# A nanobody against a bacterial nuclear transport factor 2 family protein

Target, a nuclear transport factor 2 family protein: MELAKQKEAATTFLRALDKLDPAMLDSLISDDFEFEMMGRLPGVKPIRGKDKFLANMPKTLTAMFPNGLNMKLLTVVAEGPHVAIQAESDTIAGNGRKYANRYHFYFLFNGDRIVQVREYNDVNLVREVFFS

Starting nanobody (numbered sequentially, not by an antibody scheme): QVQLQESGGGLVQPGGSLRLSCAASGSLSDDDPMGWYRQAPGKQRELVAAIFLFGYRKYADSVKGRFTISRDNAKNTVYLQMNSLKPEDTAVYYCTADDGDTVREYWGQGTQVTVSS

Computed backbone of the complex, before any changes:
């Protein structure tokens, strides 16, 4: 897959996640897709499998961010099967607290499908907003 | 198939405590959401507390600070610790679980909690 098409697929993934569009997400990810938020927090582990991701992630994001993440995509880079995207969010969480996080998303491709996403973020903010 | 069995309900005085348990039988993974809803007579079901992905816990505003949800993945059981109970907490409490592999929502039979002097 051309690097430009990989960048487009990765940016579309983040927009579909922000909009809670499971049909679009389904079209972009592999059956054995894995998603992981990389911070060391209690109960955080990889989500394995497309069906589990599509069923459970929208429910979780709806609960955490009833008004959406308001995600802004910044720098996008690609090399080989790898895409990295810097992004930011600025929203009010479901508990009424301000949530303005900064992200570095890693995407691994196999052919035209995303097989792995790793989300790096400000884990201190996640802990402060959702775990305190 | 998944079955949910609640226990721990009963009659308690205002200010008292109860602990509800919900044991799941069948196949649930520890990243499938579980939670508690309640329904008082003549009212709609409302979320009380739930555990989502990443260990995120959500509480209704009316119970925040008084109720605590927890999960024992080894026993496939979710708990609701209810402290400082008030008459308005009187309801049937239902355990729920979402099976992400089958995209099914499961509900227990409910357990009555009555807070009365």
């Amino acid at each position: 897959m051309e690097l430009a098409k990989q960048k487009e697929a990765a940016t579309t993934f983040l927009r579909a996640l922000d909009k809670l569009d499971p049909a679009m997400l389904d079209s972009l990810i592999s059956d054995d897709f894995e998603f992981e938020m990389m911070g060391r927090l209690p109960g955080v582990k990889p989500i394995r499998g497309k069906d589990k991701f599509l069923a459970n992630m929208p429910k979780t994001l709806t609960a955490m961010f009833p008004n959406g993440l308001n995600m802004k995509l910044l720098t996008v880079v690609a090399e080989g099967p790898h895409v990295a995207i810097q992004a930011e969010s600025d929203t009010i969480a479901g508990n009424g607290r301000k949530y303005a996080n900064r992200y570095h998303f890693y995407f691994l491709f196999n052919g035209d499908r995303i097989v792995q996403v790793r989300e790096y973020n400000d884990v201190n903010l996640v802990r402060e907003v959702f775990f305190s | 198939q998944v079955q949910l069995q609640e226990s721990g309900g009963g009659l308690v005085q205002p200010g008292g405590s109860l602990r509800l348990s919900c044991a799941a039988s069948g196949s649930l993974s520890d990243d499938d959401p579980m939670g508690w809803y309640r329904q008082a007579p003549g009212k709609q079901r409302e979320l009380v507390a739930a555990i989502f992905l990443f260990g995120y816990r959500k509480y209704a505003d009316s119970v925040k600070g008084r109720f605590t949800i927890s999960r024992d993945n080894a026993k496939n059981t979710v708990y609701l610790q209810m402290n400082s109970l008030k008459p308005e907490d009187t309801a049937v409490y239902y355990c729920t679980a979402d099976d992400g592999d089958t995209v099914r929502e499961y509900w227990g039979q409910g357990t009555q909690v009555t807070v009365s002097s």

All structures and binding outcomes here are computed predictions, and none has been measured.

## CDR2 and the neighboring acidic residues

Step 1. Variant F54M/D101F has far lower predicted target affinity than the parent (the best design so far, here the starting nanobody). In the parent, CDR2 Phe54 rests against the target's Phe35, Met37, Val44, Ile47, Met57 and Thr60, a largely hydrophobic patch, while CDR3 Asp101 forms a salt bridge with target Lys52. The variant has no reliable modelled pose. Trading a rigid ring for a flexible chain could be costly, as could losing the charge, and this pair cannot separate the two.

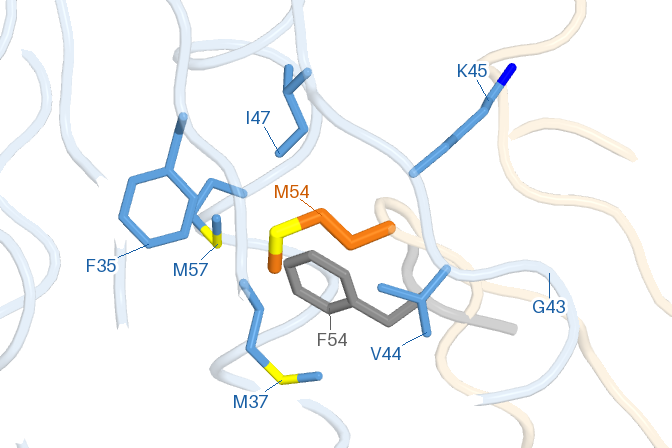
F54M near target Phe35, Met37, Val44, Ile47 and Met57, with the old side chain gray, the new one orange and target residues blue. The close-ups each come from a single predicted structure, whose polar contacts are dashed; the description keeps to bonds found in a majority of the models.

Step 2. For the D31Y variant, binding to the target is predicted to deteriorate. CDR1 Asp31 lies against target Lys45 and Lys52, pairs its charge with Lys52, and makes a backbone hydrogen bond to target Asn56. Tyrosine holds no stable contact, and binder Asp32 also loses its hydrogen bond to Asn56. A small acid seems to suit this lysine-rich spot better than a bulky neutral ring.

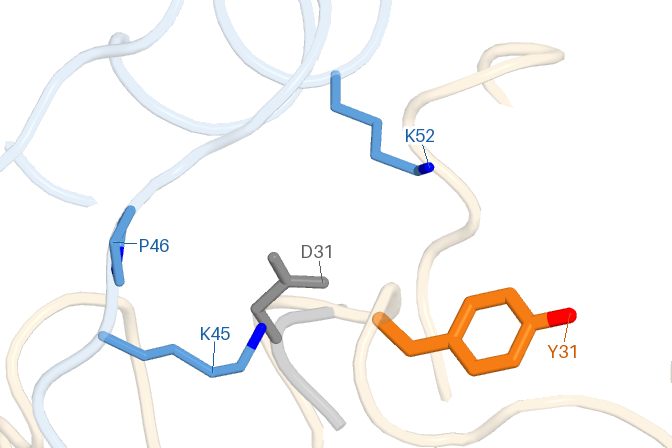
D31Y beside target Lys45, Pro46 and Lys52.

Step 3. Per the model, L53S lowers affinity for the target. CDR2 Leu53 nestles among target Ile47, Asn56, Met57 and Thr60, and its backbone hydrogen-bonds to Thr60. Serine keeps that bond and adds another, but touches only Thr60, which binder Phe54 no longer contacts. The extra polar bond, along with a new salt bridge from binder Asp99 to target Lys52, apparently cannot replace leucine's packing.

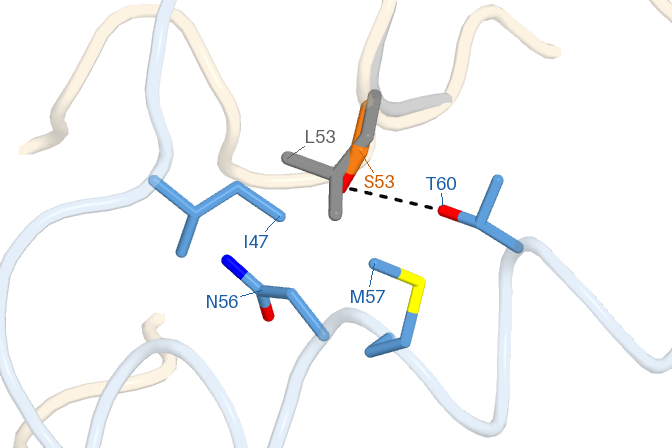
L53S among target Ile47, Asn56, Met57 and Thr60.

Step 4. Variant Y56F/G100L has much lower predicted affinity than the parent. CDR2 Tyr56 normally lies against target Ala63, Met64 and Phe130, while CDR3 Gly100 only grazes the target helix from Asp51 to Asn56. One substitution removes a hydroxyl and the other adds bulk to a flexible loop. With no dependable pose to inspect, neither can be singled out.

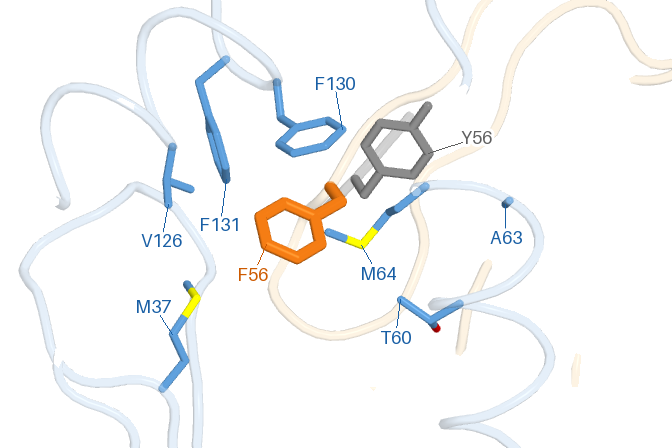
Y56F near target Ala63, Met64, Phe130 and Phe131.

Step 5. For the F52P/Y56F variant, predicted binding deteriorates sharply, again without a credible pose. The parent's CDR2 Phe52 covers target Lys59, Thr60 and Ala63. Proline removes that ring and constrains the backbone just before binder Leu53 and Phe54, which could disturb the loop. However, Y56F is shared with step 4, so the missing hydroxyl may also matter.

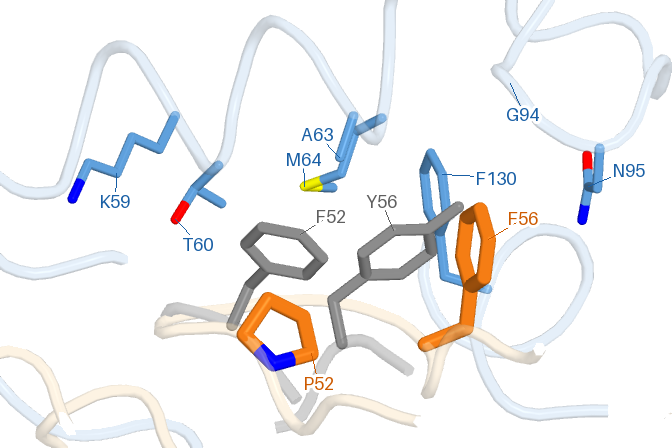
F52P and Y56F near target Lys59, Thr60, Ala63, Met64 and Phe130.

## CDR3 and CDR1 around target Lys52

Step 6. Per the model, D101N leaves affinity for the target about the same. Asparagine gives up the salt bridge to target Lys52 and only brushes Asp51 and Lys52. Elsewhere, binder Asp30 settles against target Lys45, and binder Tyr56 gains a hydrogen bond to the backbone of target Ala63. The bridge looks dispensable, perhaps because binder Asp31 and Asp32 already pair with the same lysine. The parent is retained.

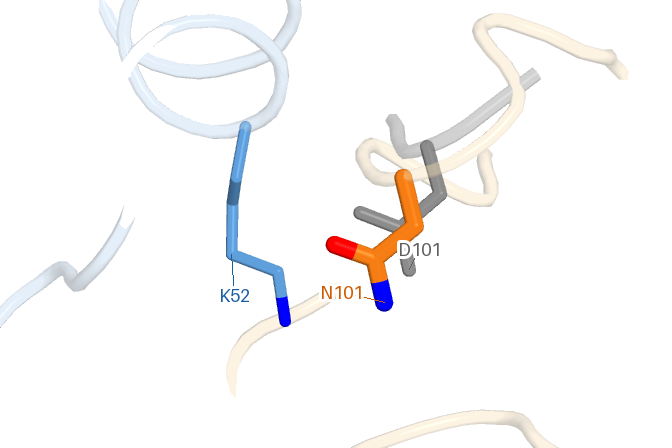
D101N beside target Lys52.

Step 7. Variant G100I has lower predicted affinity than the parent. Isoleucine does reach target Lys52 and Asn56, which glycine hardly touches. Yet binder Asp32 loses both its salt bridge to Lys52 and its hydrogen bond to Asn56, and binder Leu53 loses contact with target Met57. The added bulk seems to displace more useful interactions than it supplies.

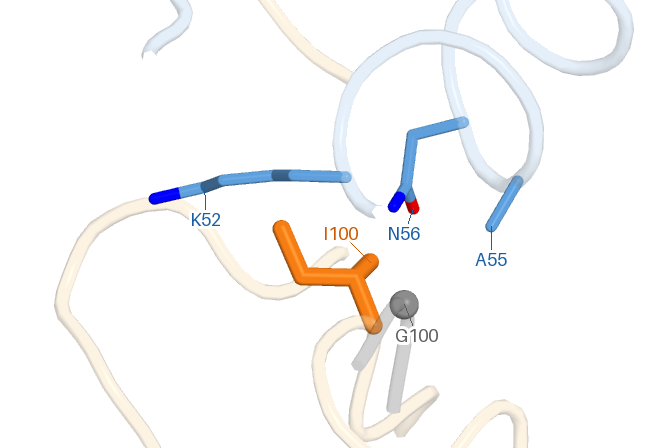
G100I against target Lys52, Ala55 and Asn56.

Step 8. For the D31I/G100F variant, binding is predicted to deteriorate greatly, and no trustworthy pose emerges. The pair removes Asp31's charge beside target Lys52 and puts a large ring in place of the binder's Gly100. Steps 2 and 7 suggest that both positions resist bulky side chains, so both substitutions may contribute.

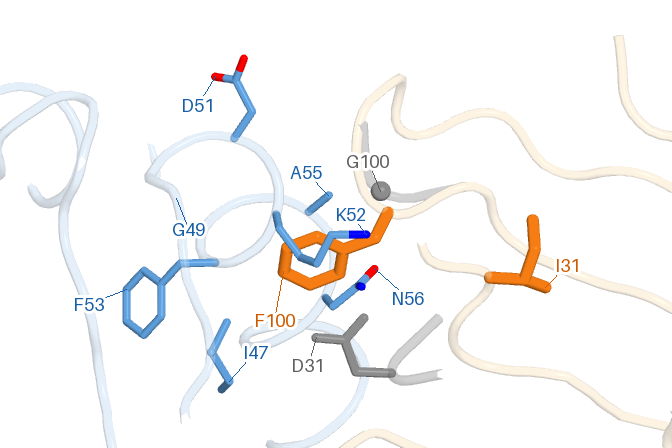
D31I and G100F near target Ile47, Asp51, Lys52 and Asn56, with the variant laid onto the earlier design's pose.

Step 9. Per the model, D32F/F52I lowers affinity by a wide margin. Phenylalanine cannot make the salt bridge that CDR1 Asp32 forms with target Lys52, or its side-chain hydrogen bonding. Isoleucine offers a different shape from the ring that covers target Lys59, Thr60 and Ala63. The variant cannot be placed with confidence, and the share due to each change is unknown.

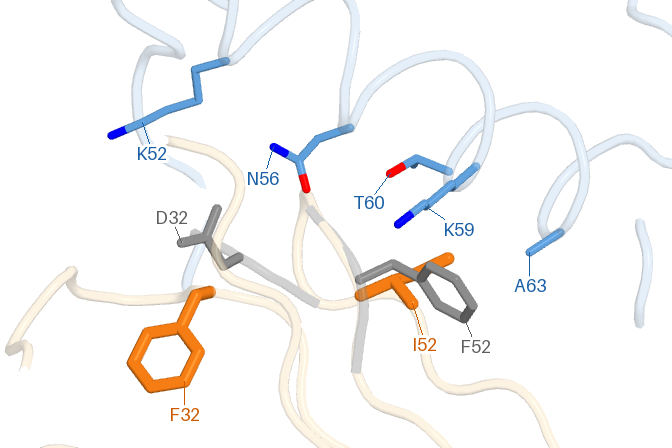
D32F and F52I near target Lys52, Asn56, Lys59, Thr60 and Ala63.

## CDR2 at the hydrophobic patch

Step 10. Variant L53Q has far lower predicted affinity than the parent and no convincing pose. Glutamine brings a longer, polar side chain to the place where leucine meets target Ile47 and Met57. Burying an amide without hydrogen-bond partners is costly, which may explain why it fares worse than the small serine.

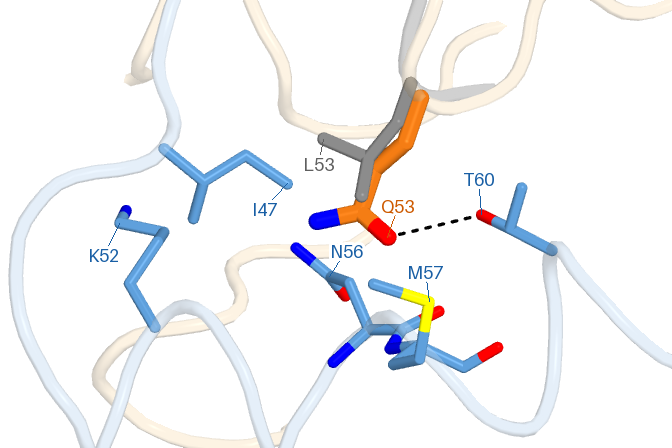
L53Q among target Ile47, Asn56, Met57 and Thr60.

Step 11. For the L53I variant, predicted binding also deteriorates severely, with no reliable pose. Isoleucine matches leucine in size and hydrophobicity but branches closer to the backbone. Taken together, the serine, glutamine and isoleucine variants suggest that the site beside target Thr60 selects for leucine's shape as well as its nonpolar character.

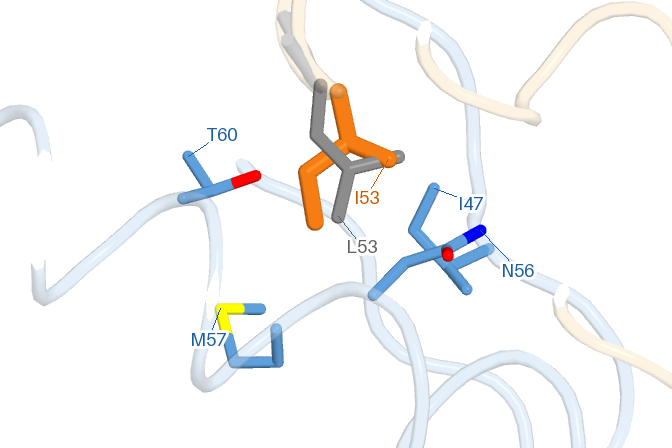
L53I among target Ile47, Asn56, Met57 and Thr60.

Step 12. Per the model, F54V greatly lowers affinity for the target. There is no dependable pose, but valine is probably too short to span the patch from target Phe35 and Met37 to Ile47 and Met57. This single substitution shows that the prediction is sensitive to binder Phe54 alone, and makes F54M a plausible cause of the loss in step 1.

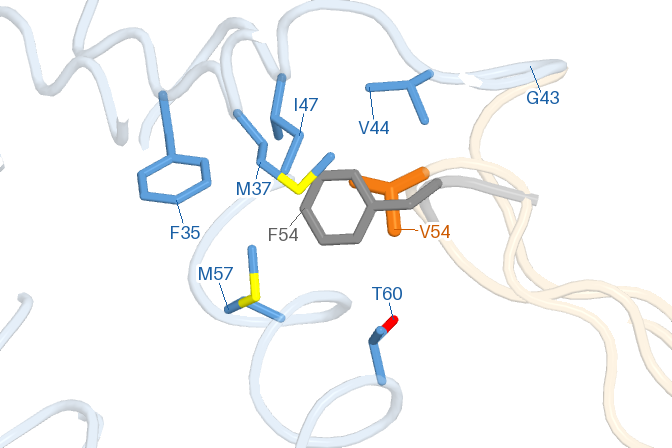
F54V facing target Phe35, Met37, Val44, Ile47 and Met57.

## The rim around target Asn56, Lys59 and Phe131

Step 13. Variant D31N/P33D has lower predicted affinity than the parent. In CDR1, Asn31 keeps the backbone bond to target Asn56, touches Ile47 and hydrogen-bonds to the backbone of Pro46, but loses the salt bridge to Lys52. Asp33 exchanges proline's contact with Asn56 for a salt bridge to target Lys59. Binder Asp30 also loses its bridge to target Lys45, and binder Asp32 its bond to Asn56. Moving the charge along the loop seems to cost more than it returns.

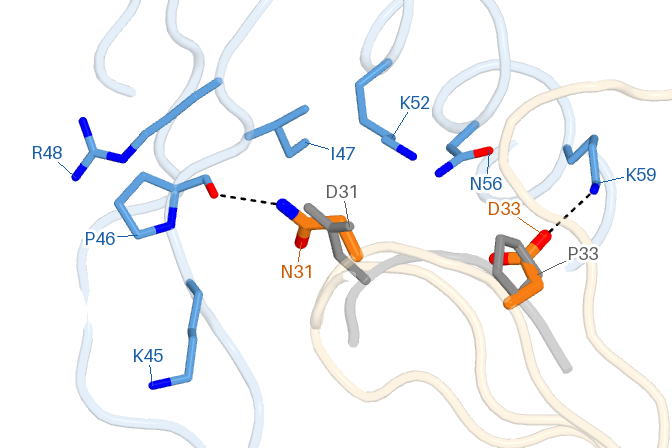
D31N and P33D near target Pro46, Ile47, Lys52, Asn56 and Lys59.

Step 14. For the D98F variant, binding to the target is predicted to improve. CDR3 Asp98 touches target Lys59 and forms a salt bridge with it. Phenylalanine gives up the bridge, but still lies against Lys59 and extends to target Ala55. Lysine has a long nonpolar stem, and covering it together with the alanine may be worth more than an exposed charge pair. This variant becomes the parent.

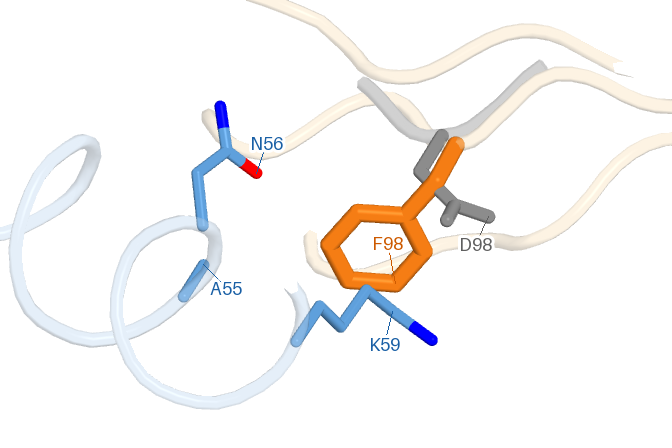
D98F against target Ala55, Asn56 and Lys59.

Step 15. Per the model, P33I/G55A boosts affinity over the new parent. In that parent, binder Pro33 only skims target Asn56 and Lys59, whereas isoleucine rests on both. In CDR2, Gly55 is barely in reach of the target, whereas alanine meets target Gly43 and Phe131. Binder Phe98 also gains contact with Asn56, although binder Asp32 loses its hydrogen bond there. Both substitutions appear to fill gaps, so neither gets sole credit, and both are carried forward with D98F.

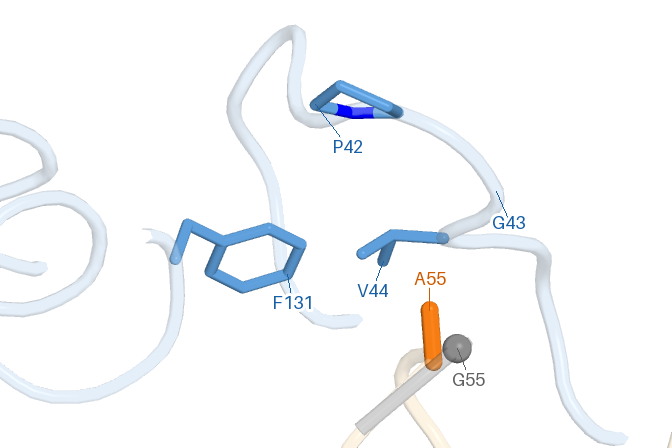
G55A beside target Pro42, Gly43, Val44 and Phe131.

Step 16. Variant D32Y/Y56I has far lower predicted affinity than the parent, and no confident placement. It removes binder Asp32's salt bridge to target Lys52, along with the ring that lies against target Ala63, Met64 and Phe130. Either loss could be responsible.

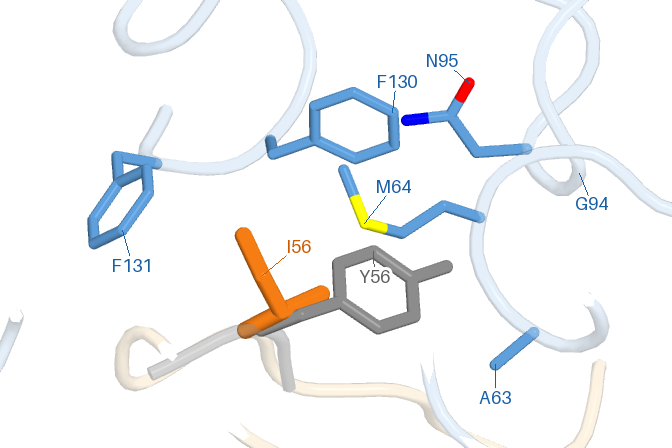
Y56I near target Ala63, Met64, Phe130 and Phe131.

Step 17. For the F98L/D101F variant, binding is predicted to deteriorate. Leu98 keeps contact with target Lys59 but not with Ala55 or Asn56. Phe101 gives up the bridge to target Lys52 and gains almost no contact. Since that bridge seems dispensable in step 6, reduced coverage at position 98 is a reasonable suspect, though the ring at 101 may carry its own cost.

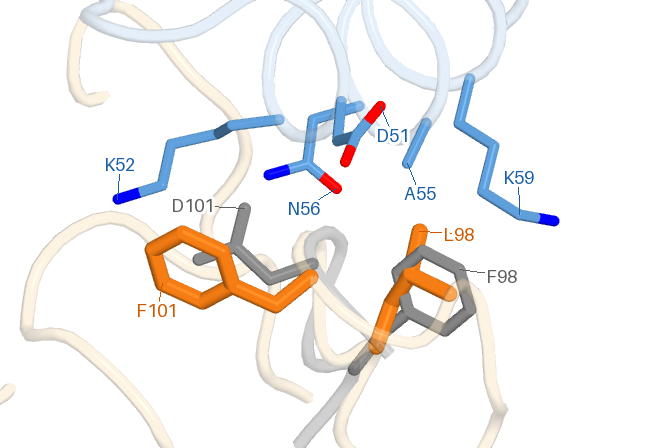
F98L and D101F near target Asp51, Lys52, Ala55, Asn56 and Lys59.

## What the target wants from a binder

The best design overall comes from step 15 and carries P33I, G55A and D98F. Its predicted binding is far better than that of the starting nanobody, and its modelled interface is moderately confident.

Final sequence: QVQLQESGGGLVQPGGSLRLSCAASGSLSDDDIMGWYRQAPGKQRELVAAIFLFAYRKYADSVKGRFTISRDNAKNTVYLQMNSLKPEDTAVYYCTAFDGDTVREYWGQGTQVTVSS

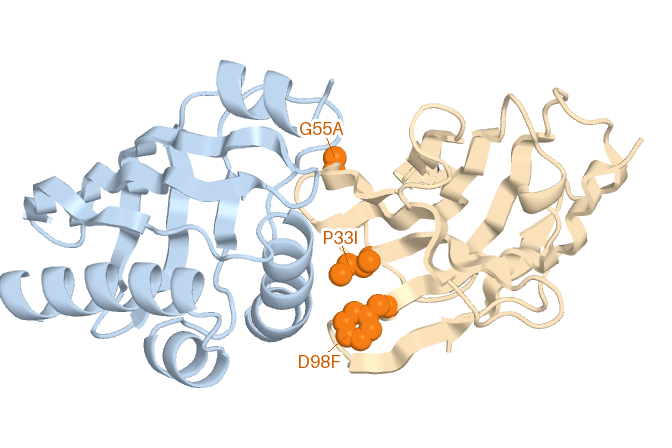
The whole final complex, with the target pale blue, the binder pale orange and the side chains that differ from the start as orange spheres.

The predictions favor a closely fitted hydrophobic CDR2, with leucine at 53 and phenylalanine at 54 against the patch around target Ile47 and Met57. Even a similar side chain can fare badly here. The binder's flanking Phe52 and Tyr56 also look worth keeping, although they are only ever changed in pairs of substitutions.

Facing target Lys45 and Lys52, the predictions favor the acidic run from binder Asp30 to Asp32, with the most direct evidence for Asp31. Binder position 101 tolerates neutral asparagine. Around target Ala55, Asn56 and Lys59, they favor nonpolar coverage instead: phenylalanine at binder 98, and isoleucine at 33 introduced together with alanine at 55, which reaches target Phe131.

They argue against bulky side chains at binder positions 31 and 100, polar or β-branched replacements at 53, and a smaller residue at 54. Added contact appears to help where it fills a gap and leaves the hydrophobic core and the CDR1 salt bridges in place.